Mutating an antibody Fv against a Bacillus LuxR-type HTH protein

The target, an HTH LuxR-type domain-containing protein from Bacillus: MKRMLTERELEVAIYVAKGLTDAEISRKIYVSPRRISTIINHIKEKWHIHSRVELGILVYHYGFIDAPLFSNKESHLFEKVAQ

The starting Fv: VH: QVQLVQSGAEVKKPGSSVKVSCKASGYTFTRYFISWVRQAPGQGLEYLGIIWPKLDVTNYNEKFKGRVTITADKSTSTAYMELSSLRSEDTAVYYCARTEIDLEEPEDYRPVWGQGTMVTVSS VL: DVVMTQSPLSLPVTLGQPASISCRSSQSLDSYPIPSYLYWFQQRPGQSPRRLIYETSNRDSGVPDRFSGSGSGTDFTLKISRVEAEDVGVYYCMQGNYLTATFGQGTKLEIK

Predicted structure:
Amino acid sequence: MKRMLTERELEVAIYVAKGLTDAEISRKIYVSPRRISTIINHIKEKWHIHSRVELGILVYHYGFIDAPLFSNKESHLFEKVAQ
Amino acid sequence: QVQLVQSGAEVKKPGSSVKVSCKASGYTFTRYFISWVRQAPGQGLEYLGIIWPKLDVTNYNEKFKGRVTITADKSTSTAYMELSSLRSEDTAVYYCARTEIDLEEPEDYRPVWGQGTMVTVSS
Amino acid sequence: DVVMTQSPLSLPVTLGQPASISCRSSQSLDSYPIPSYLYWFQQRPGQSPRRLIYETSNRDSGVPDRFSGSGSGTDFTLKISRVEAEDVGVYYCMQGNYLTATFGQGTKLEIK
Repeated sequence: MKRMLTERELEVAIYVAKGLTDAEISRKIYVSPRRISTIINHIKEKWHIHSRVELGILVYHYGFIDAPLFSNKESHLFEKVAQ
Repeated sequence: QVQLVQSGAEVKKPGSSVKVSCKASGYTFTRYFISWVRQAPGQGLEYLGIIWPKLDVTNYNEKFKGRVTITADKSTSTAYMELSSLRSEDTAVYYCARTEIDLEEPEDYRPVWGQGTMVTVSS
Repeated sequence: DVVMTQSPLSLPVTLGQPASISCRSSQSLDSYPIPSYLYWFQQRPGQSPRRLIYETSNRDSGVPDRFSGSGSGTDFTLKISRVEAEDVGVYYCMQGNYLTATFGQGTKLEIK
């Protein structure tokens, strides 16, 4: 059983983990939204997961995204101080 | 044909940095990983890190603790590995290699290695 | 950190005889959902490394069928059914998954 993602599947997985919708991914890589949904299902099968949340967690765990989604917390502090 | 051509040998002093280039040709540069491996004289292979040029995704061997930086220039199809704060134990041949993301295409599975770059660190 | 340990580190073999190289990982490579994959490389004297085996047992194109890989979990083996003169060199196992890789120490195969 093939457990590793293809190049296209990995690209889609990274975009999902970054919070893009299927429509946004579709426009970014020029693939129909239906094809994006199929790709996401293949990723879930290969990684034996059931949700986009799990997919995002694994993408982070593998090191494909470095910063937490909340890396902009410091910018909010600066906004408070300026008031 | 797929080729990785690395920059020439370097002699460096302890405490300095070295930047080795790896120019790729014969394939779509952004569709594969470029990994970096070194080998000290008479020693085994040691993994340094990897880059996916398409999304500028990098990962490094923790042993090097921020001394290694891997980058890619998509416009020239060239990857770079920079190692800072050089020590004598960093004397090695440094290799780049194209490694696959996907193992479904047998002809594309084989890693392609650069010729190696000797880096000598001596007083 | 996954540590890969090879044995033996030096392997003198009579031409035409079998050879066997062991590789043991500090953690199971079959972990779910995050498996790692086992590879074997050959480095002939004066050459860049060459991949022989990917995903434990699959030979790369052009690799002679006298090379075979097996194993699971923490224990892996590369076998050469009949050693030929061209097989002299150092053999490495490597575990990796997407962005990570760790090599074993290498096994130097020599004809005695």

The site had two neighbouring faces. The heavy chain covered a target helix bearing Glu7, Leu10, Glu11 and Ile14, while the light chain met target Arg3, Met4, Trp47, His61 and Tyr62. Both reached target Phe64. All structures and binding outcomes here were computed predictions, not measurements. Numbering is sequential along each chain, and each round began from the running best.

1. Heavy-chain Leu103 to Trp was paired with light-chain Tyr32 to Asp. The leucine's backbone had hydrogen-bonded to target Lys2, and the tyrosine had grazed target His48. What followed was a large impairment of predicted binding, so the starting design stayed. No reliable pose emerged, leaving no contacts to explain the loss.

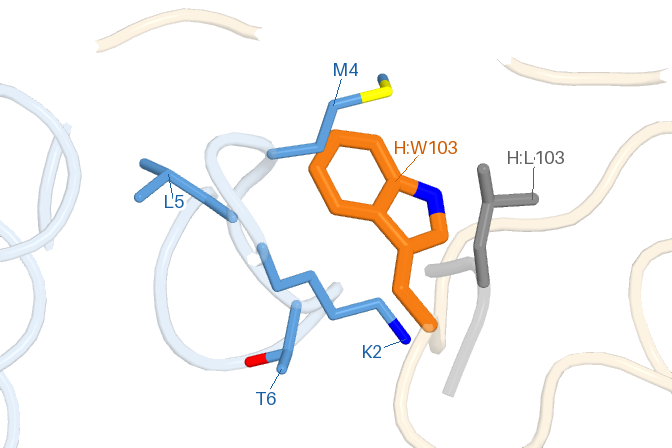
Heavy-chain Leu103 to Trp near target Lys2 and Met4, with the old side chain gray, the new one orange and target residues blue. Throughout, dashed lines are the polar contacts of just the one model drawn; the discussion ignores those that don't recur across predictions.

2. Light-chain Tyr32 to Phe came with light-chain Ser36 to Asn. The tyrosine had brushed target His48, while the serine had no lasting contact. With these introduced, predicted binding improved, giving a new running best. Phe32 lay against target Arg3, Asn36 made no stable contact, and heavy-chain Glu104 gained hydrogen bonds to the target backbone at Arg3 and Met4. Light-chain Tyr98 lost target Trp47, suggesting a broader resettling of the interface.

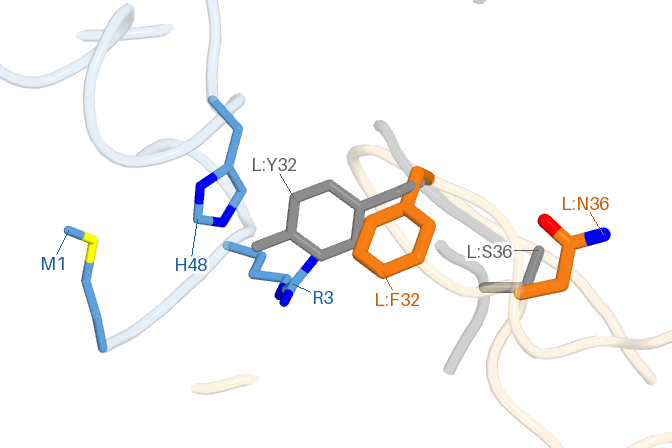
Light-chain Tyr32 to Phe and Ser36 to Asn, with target Arg3 and His48.

3. Heavy-chain Leu55 to Lys and light-chain Leu99 to Pro replaced leucines resting on target Glu11 and Ile14, and on target Gly63 and Phe64, respectively. The expected effect on affinity was strongly detrimental, and both were dropped. The complex could not be placed with confidence. Lysine may have suited Ile14 poorly, or proline may have distorted its loop.

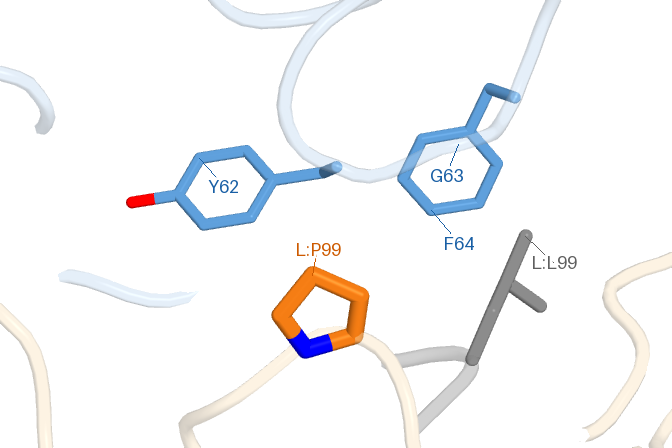
Light-chain Leu99 to Pro beside target Tyr62, Gly63 and Phe64.

4. Heavy-chain Ile101 to Leu and light-chain Phe32 to Leu altered contacts with target Glu7 and Arg3, respectively. The variant's predicted affinity was lower than that of the running best, which stood. Leu101 had no steady partner and Leu32 moved to target His61, so shape probably mattered beyond hydrophobicity.

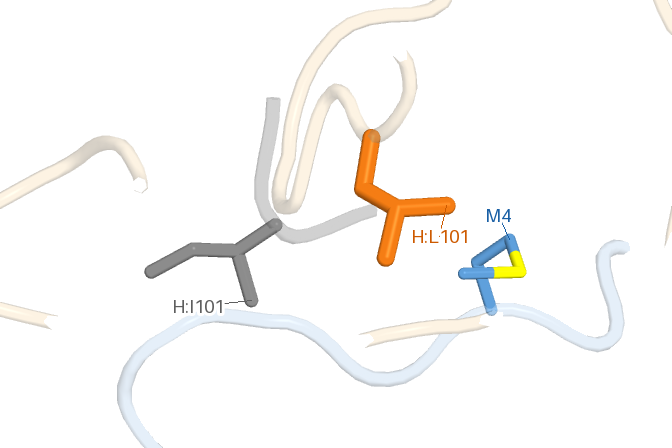
Heavy-chain Ile101 to Leu near target Met4.

5. Heavy-chain Asn59 to Asp accompanied light-chain Tyr98 to Arg. The asparagine had skimmed target Gly63; the tyrosine had packed against target Met4, Tyr62 and Phe64 and hydrogen-bonded to the Leu5 backbone. Severe impairment of modelled binding followed, and neither was kept. There was no dependable pose, but burying arginine among those nonpolar groups would plausibly be costly.

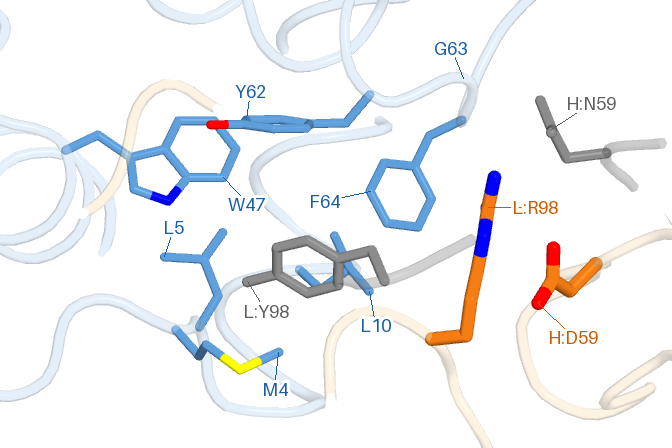
Light-chain Tyr98 to Arg and heavy-chain Asn59 to Asp, with target Met4, Tyr62, Gly63 and Phe64.

6. Heavy-chain Asp102 to Ile was combined with light-chain Pro33 to Ser. The aspartate had only brushed the target's N-terminal segment; the proline had lain against target Trp47, Leu58 and Tyr62, its backbone bonding to Arg3. Once these were introduced, computed binding improved, and both were carried forward. Ile102 reached target Phe64, while Ser33 touched target Trp47 and hydrogen-bonded to its backbone. Either the nonpolar contact or the new bond could have helped.

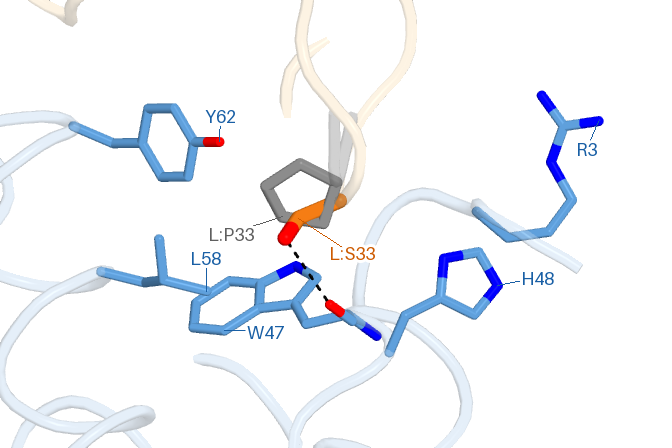
Light-chain Pro33 to Ser among target Arg3, Trp47, Leu58 and Tyr62.

7. Heavy-chain Trp52 to Met went with light-chain Tyr98 to Leu. The tryptophan had spanned target Glu7, Leu10, Glu11 and Ile14, and the tyrosine by now sat against target His61 and Tyr62. The predicted effect on affinity was very harmful, and the pair was discarded. No convincing pose was found; the smaller, flexible side chains probably could not replace broad aromatic surfaces.

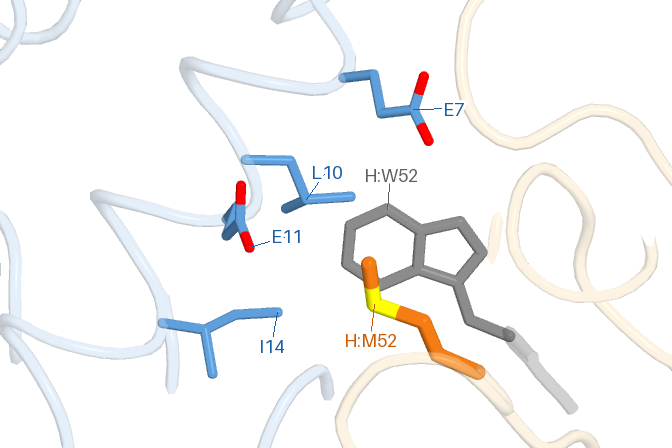
Heavy-chain Trp52 to Met with target Glu7, Leu10, Glu11 and Ile14.

8. Heavy-chain Ile102 to Ala and Leu103 to Asn changed neighbours, the first touching target Phe64, the second target Glu7 and Leu10. Modelled affinity fell far below that of the running best, which was retained. Ala102 merely grazed target residues Met4 through Glu7, and Asn103 held no contact, suggesting that this loop needed nonpolar bulk.

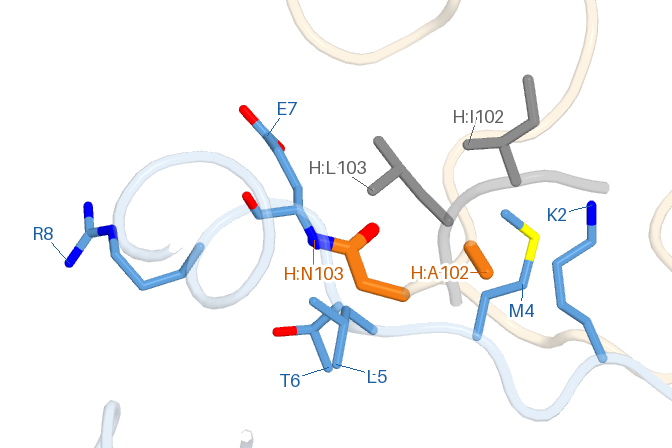
Heavy-chain Ile102 to Ala and Leu103 to Asn near target Met4 through Arg8.

9. Heavy-chain Lys54 to Asn was tried with heavy-chain Thr58 to Gln. The lysine had formed salt bridges with target Glu7 and Glu11, though close to Arg8; the threonine scarcely reached target Gly63. The result was a sharp impairment of predicted binding, and neither survived. The pose was uncertain, but losing the positive charge opposite the glutamates seemed the likelier cause.

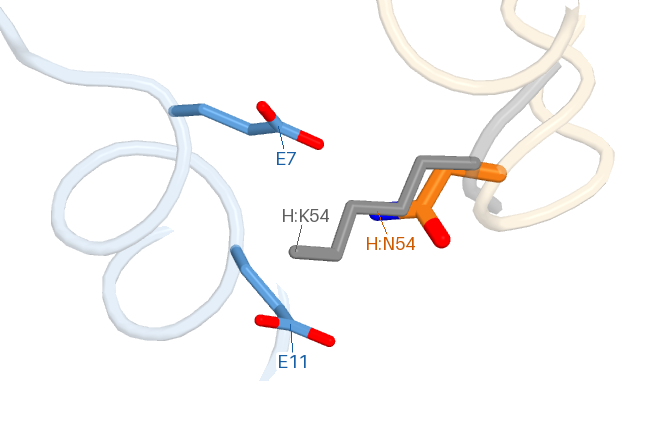
Heavy-chain Lys54 to Asn beside target Glu7 and Glu11.

10. Light-chain Tyr37 to Trp and Tyr98 to Trp enlarged one ring lying on target Met4 and another on target His61 and Tyr62. With both in place, binding was predicted to weaken greatly, so the tyrosines stayed. Trp37 kept Met4, while Trp98 contacted target Leu5, Trp47, Tyr62 and Phe64. Heavy-chain Phe33 and Ile102 both lost Phe64, perhaps displaced by the larger ring.

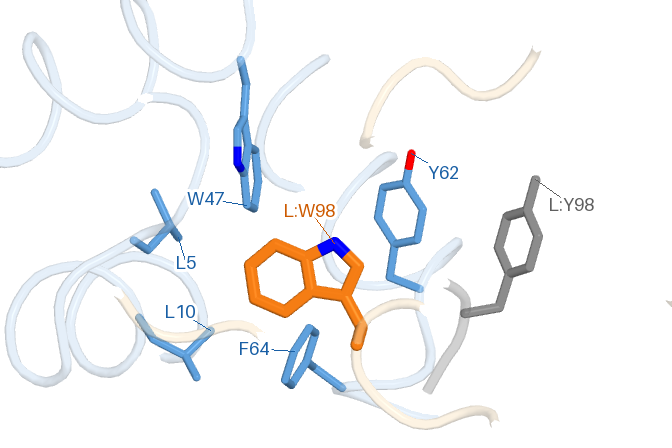
Light-chain Tyr98 to Trp among target Leu5, Trp47, Tyr62 and Phe64.

11. Light-chain Phe32 to Gln was joined by light-chain Asn97 to Leu. The phenylalanine's backbone had hydrogen-bonded to target His48, and the asparagine had just reached target Tyr62. The expected effect on affinity was beneficial, and this became the running best. Gln32 rested on target His48, with its backbone bonding to Arg3, and Leu97 packed against target Tyr62. Glutamine may have suited those polar neighbours and leucine the aromatic ring, but their contributions could not be separated.

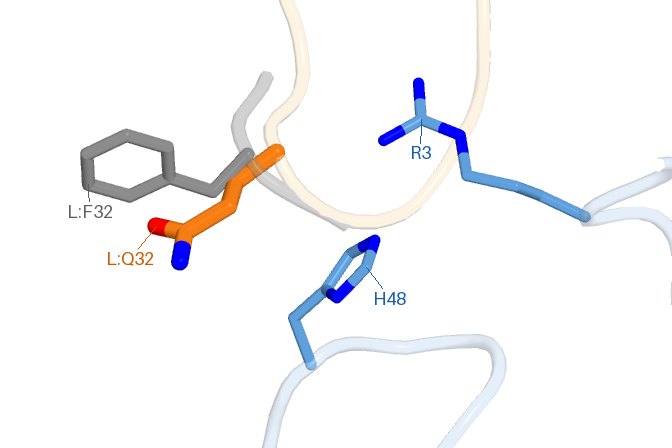
Light-chain Phe32 to Gln with target Arg3 and His48.

12. Heavy-chain Glu104 to Ser came with light-chain Ser33 to Ala. The glutamate had touched target Met4 and Thr6, paired backbones with Leu5 and salt-bridged Lys46. The serine had contacted target Trp47 and Tyr62, bonding to the former's backbone. Predicted affinity was far lower than for the running best, and the variant was set aside. Ser104 only grazed Met4, while Ala33 kept the packing without the hydrogen bond, so lost polar anchoring was a likely cause.

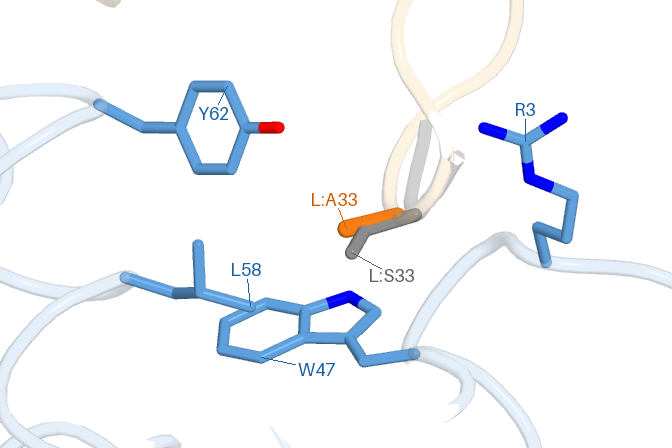
Light-chain Ser33 to Ala near target Trp47 and Tyr62.

13. Heavy-chain Arg31 to Asn and Val57 to Ile replaced a salt-bridge partner of target Glu7 and a contact with target Phe64, respectively. Impairment of computed binding followed, and neither was adopted. Asn31 still touched Glu7, and Ile57 added target Ile14. The extra packing apparently did not repay the lost charge pair.

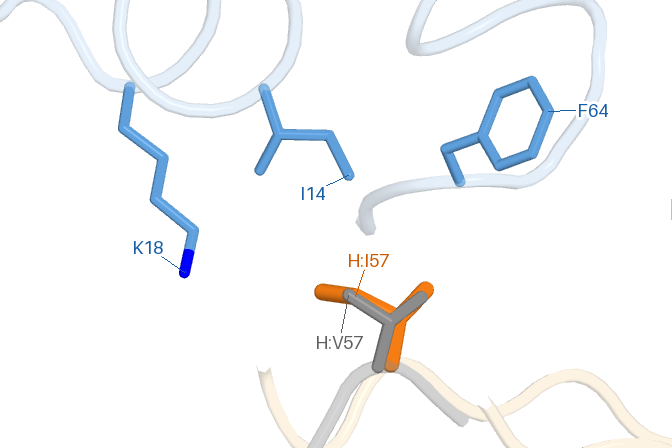
Heavy-chain Val57 to Ile with target Ile14, Lys18 and Phe64.

14. Heavy-chain Ile101 to Phe was paired with light-chain Ser33 to Met. The isoleucine had rested on target Met4, the serine on target Trp47 and Tyr62. With these introduced, modelled binding weakened, and the running best held. Phe101 hardly reached Met4; Met33 added target Phe64 but lacked the bond to the Trp47 backbone. Either loss could have outweighed the added contact.

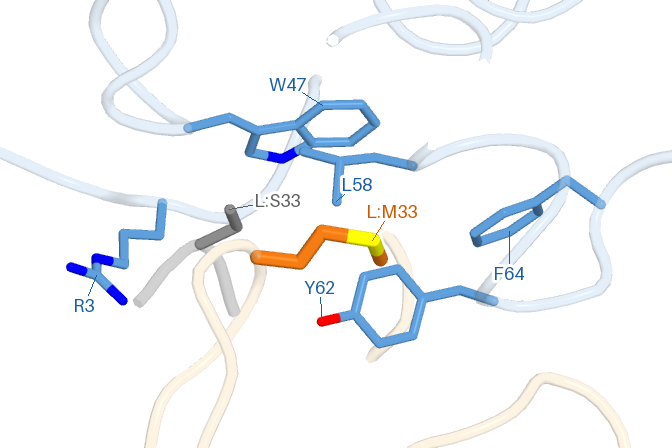
Light-chain Ser33 to Met among target Trp47, Tyr62 and Phe64.

15. Light-chain Tyr98 to Leu accompanied light-chain Leu99 to Trp. The tyrosine had contacted target His61 and Tyr62; the leucine had covered target Gly63 and Phe64 and paired backbones with Tyr62. The predicted effect on affinity was severely detrimental, and both were rejected. Leu98 shifted to target Met4 and Phe64, while Trp99 bonded to the Gly63 backbone instead. The loop seemed to have lost its grip on target Tyr62.

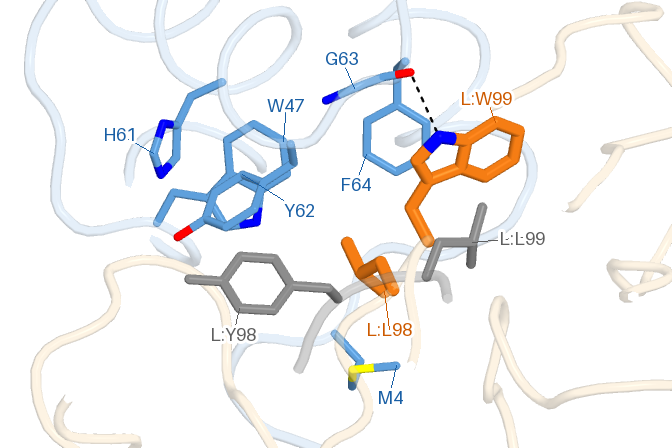
Light-chain Tyr98 to Leu and Leu99 to Trp beside target His61 through Phe64.

16. Heavy-chain Asp102 and light-chain Pro33 were restored by mutating Ile102 to Asp and Ser33 to Pro. The isoleucine had touched target Phe64, the serine target Trp47 and Tyr62. Expected affinity was much lower than for the running best, which remained. Asp102 lay on target Thr6, and Pro33 met target Trp47 and His48 without the hydrogen bond, supporting the interpretation of round 6.

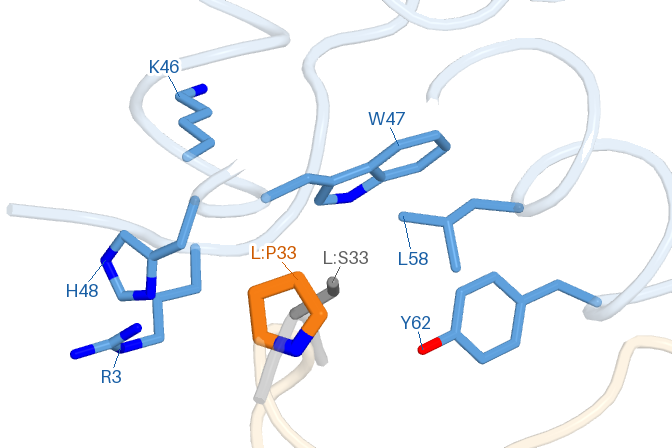
Light-chain Ser33 to Pro near target Trp47, His48 and Tyr62.

17. Light-chain Ser33 to Arg and Leu97 to Ile changed residues that both touched target Tyr62, the serine also engaging Trp47. What followed was impaired predicted binding, and the pair was dropped. Arg33 kept the bond to the Trp47 backbone but exchanged Tyr62 for target Leu58. Ile97 only brushed Tyr62, and light-chain Ser31 lost its hydrogen bond to it. Keeping the Trp47 bond was apparently insufficient once Tyr62 was loosened.

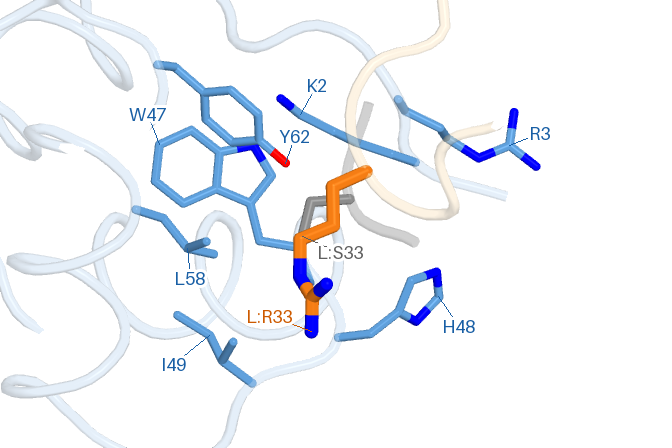
Light-chain Ser33 to Arg among target Trp47, Leu58 and Tyr62.

The best design overall came from round 11: VH: QVQLVQSGAEVKKPGSSVKVSCKASGYTFTRYFISWVRQAPGQGLEYLGIIWPKLDVTNYNEKFKGRVTITADKSTSTAYMELSSLRSEDTAVYYCARTEIILEEPEDYRPVWGQGTMVTVSS VL: DVVMTQSPLSLPVTLGQPASISCRSSQSLDSQSIPNYLYWFQQRPGQSPRRLIYETSNRDSGVPDRFSGSGSGTDFTLKISRVEAEDVGVYYCMQGLYLTATFGQGTKLEIK

It carried heavy-chain Asp102 to Ile and light-chain Tyr32 to Gln, Pro33 to Ser, Ser36 to Asn and Asn97 to Leu. Its predicted binding was far better than the starting design's, with a confidently modelled interface.

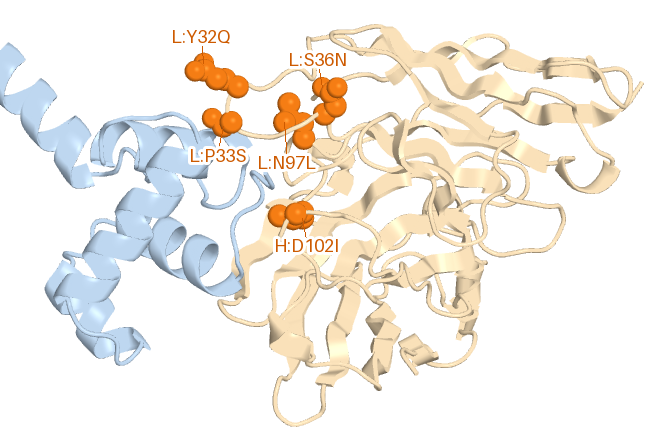
The final complex, target pale blue and binder pale orange, with side chains differing from the start as orange spheres.

Because mutations came in pairs, individual preferences remain inferences. On the heavy chain, the predictions favored positive Arg31 and Lys54 opposite the target's Glu7 and Glu11 patch, with aromatic Trp52 and aliphatic Leu55 along that helix. They also favored nonpolar Ile101, Ile102 and Leu103 against target Met4, Phe64 and Leu10, and acidic Glu104 by target Lys46.

On the light chain, they favored Gln32 by target His48, a small hydrogen-bonding Ser33 at target Trp47, and Leu97, Tyr98 and Leu99 along target His61 through Phe64. They argued against removing salt bridges, trimming the hydrophobic contacts, replacing light-chain Tyr98, or adding bulk where a smaller side chain already fitted.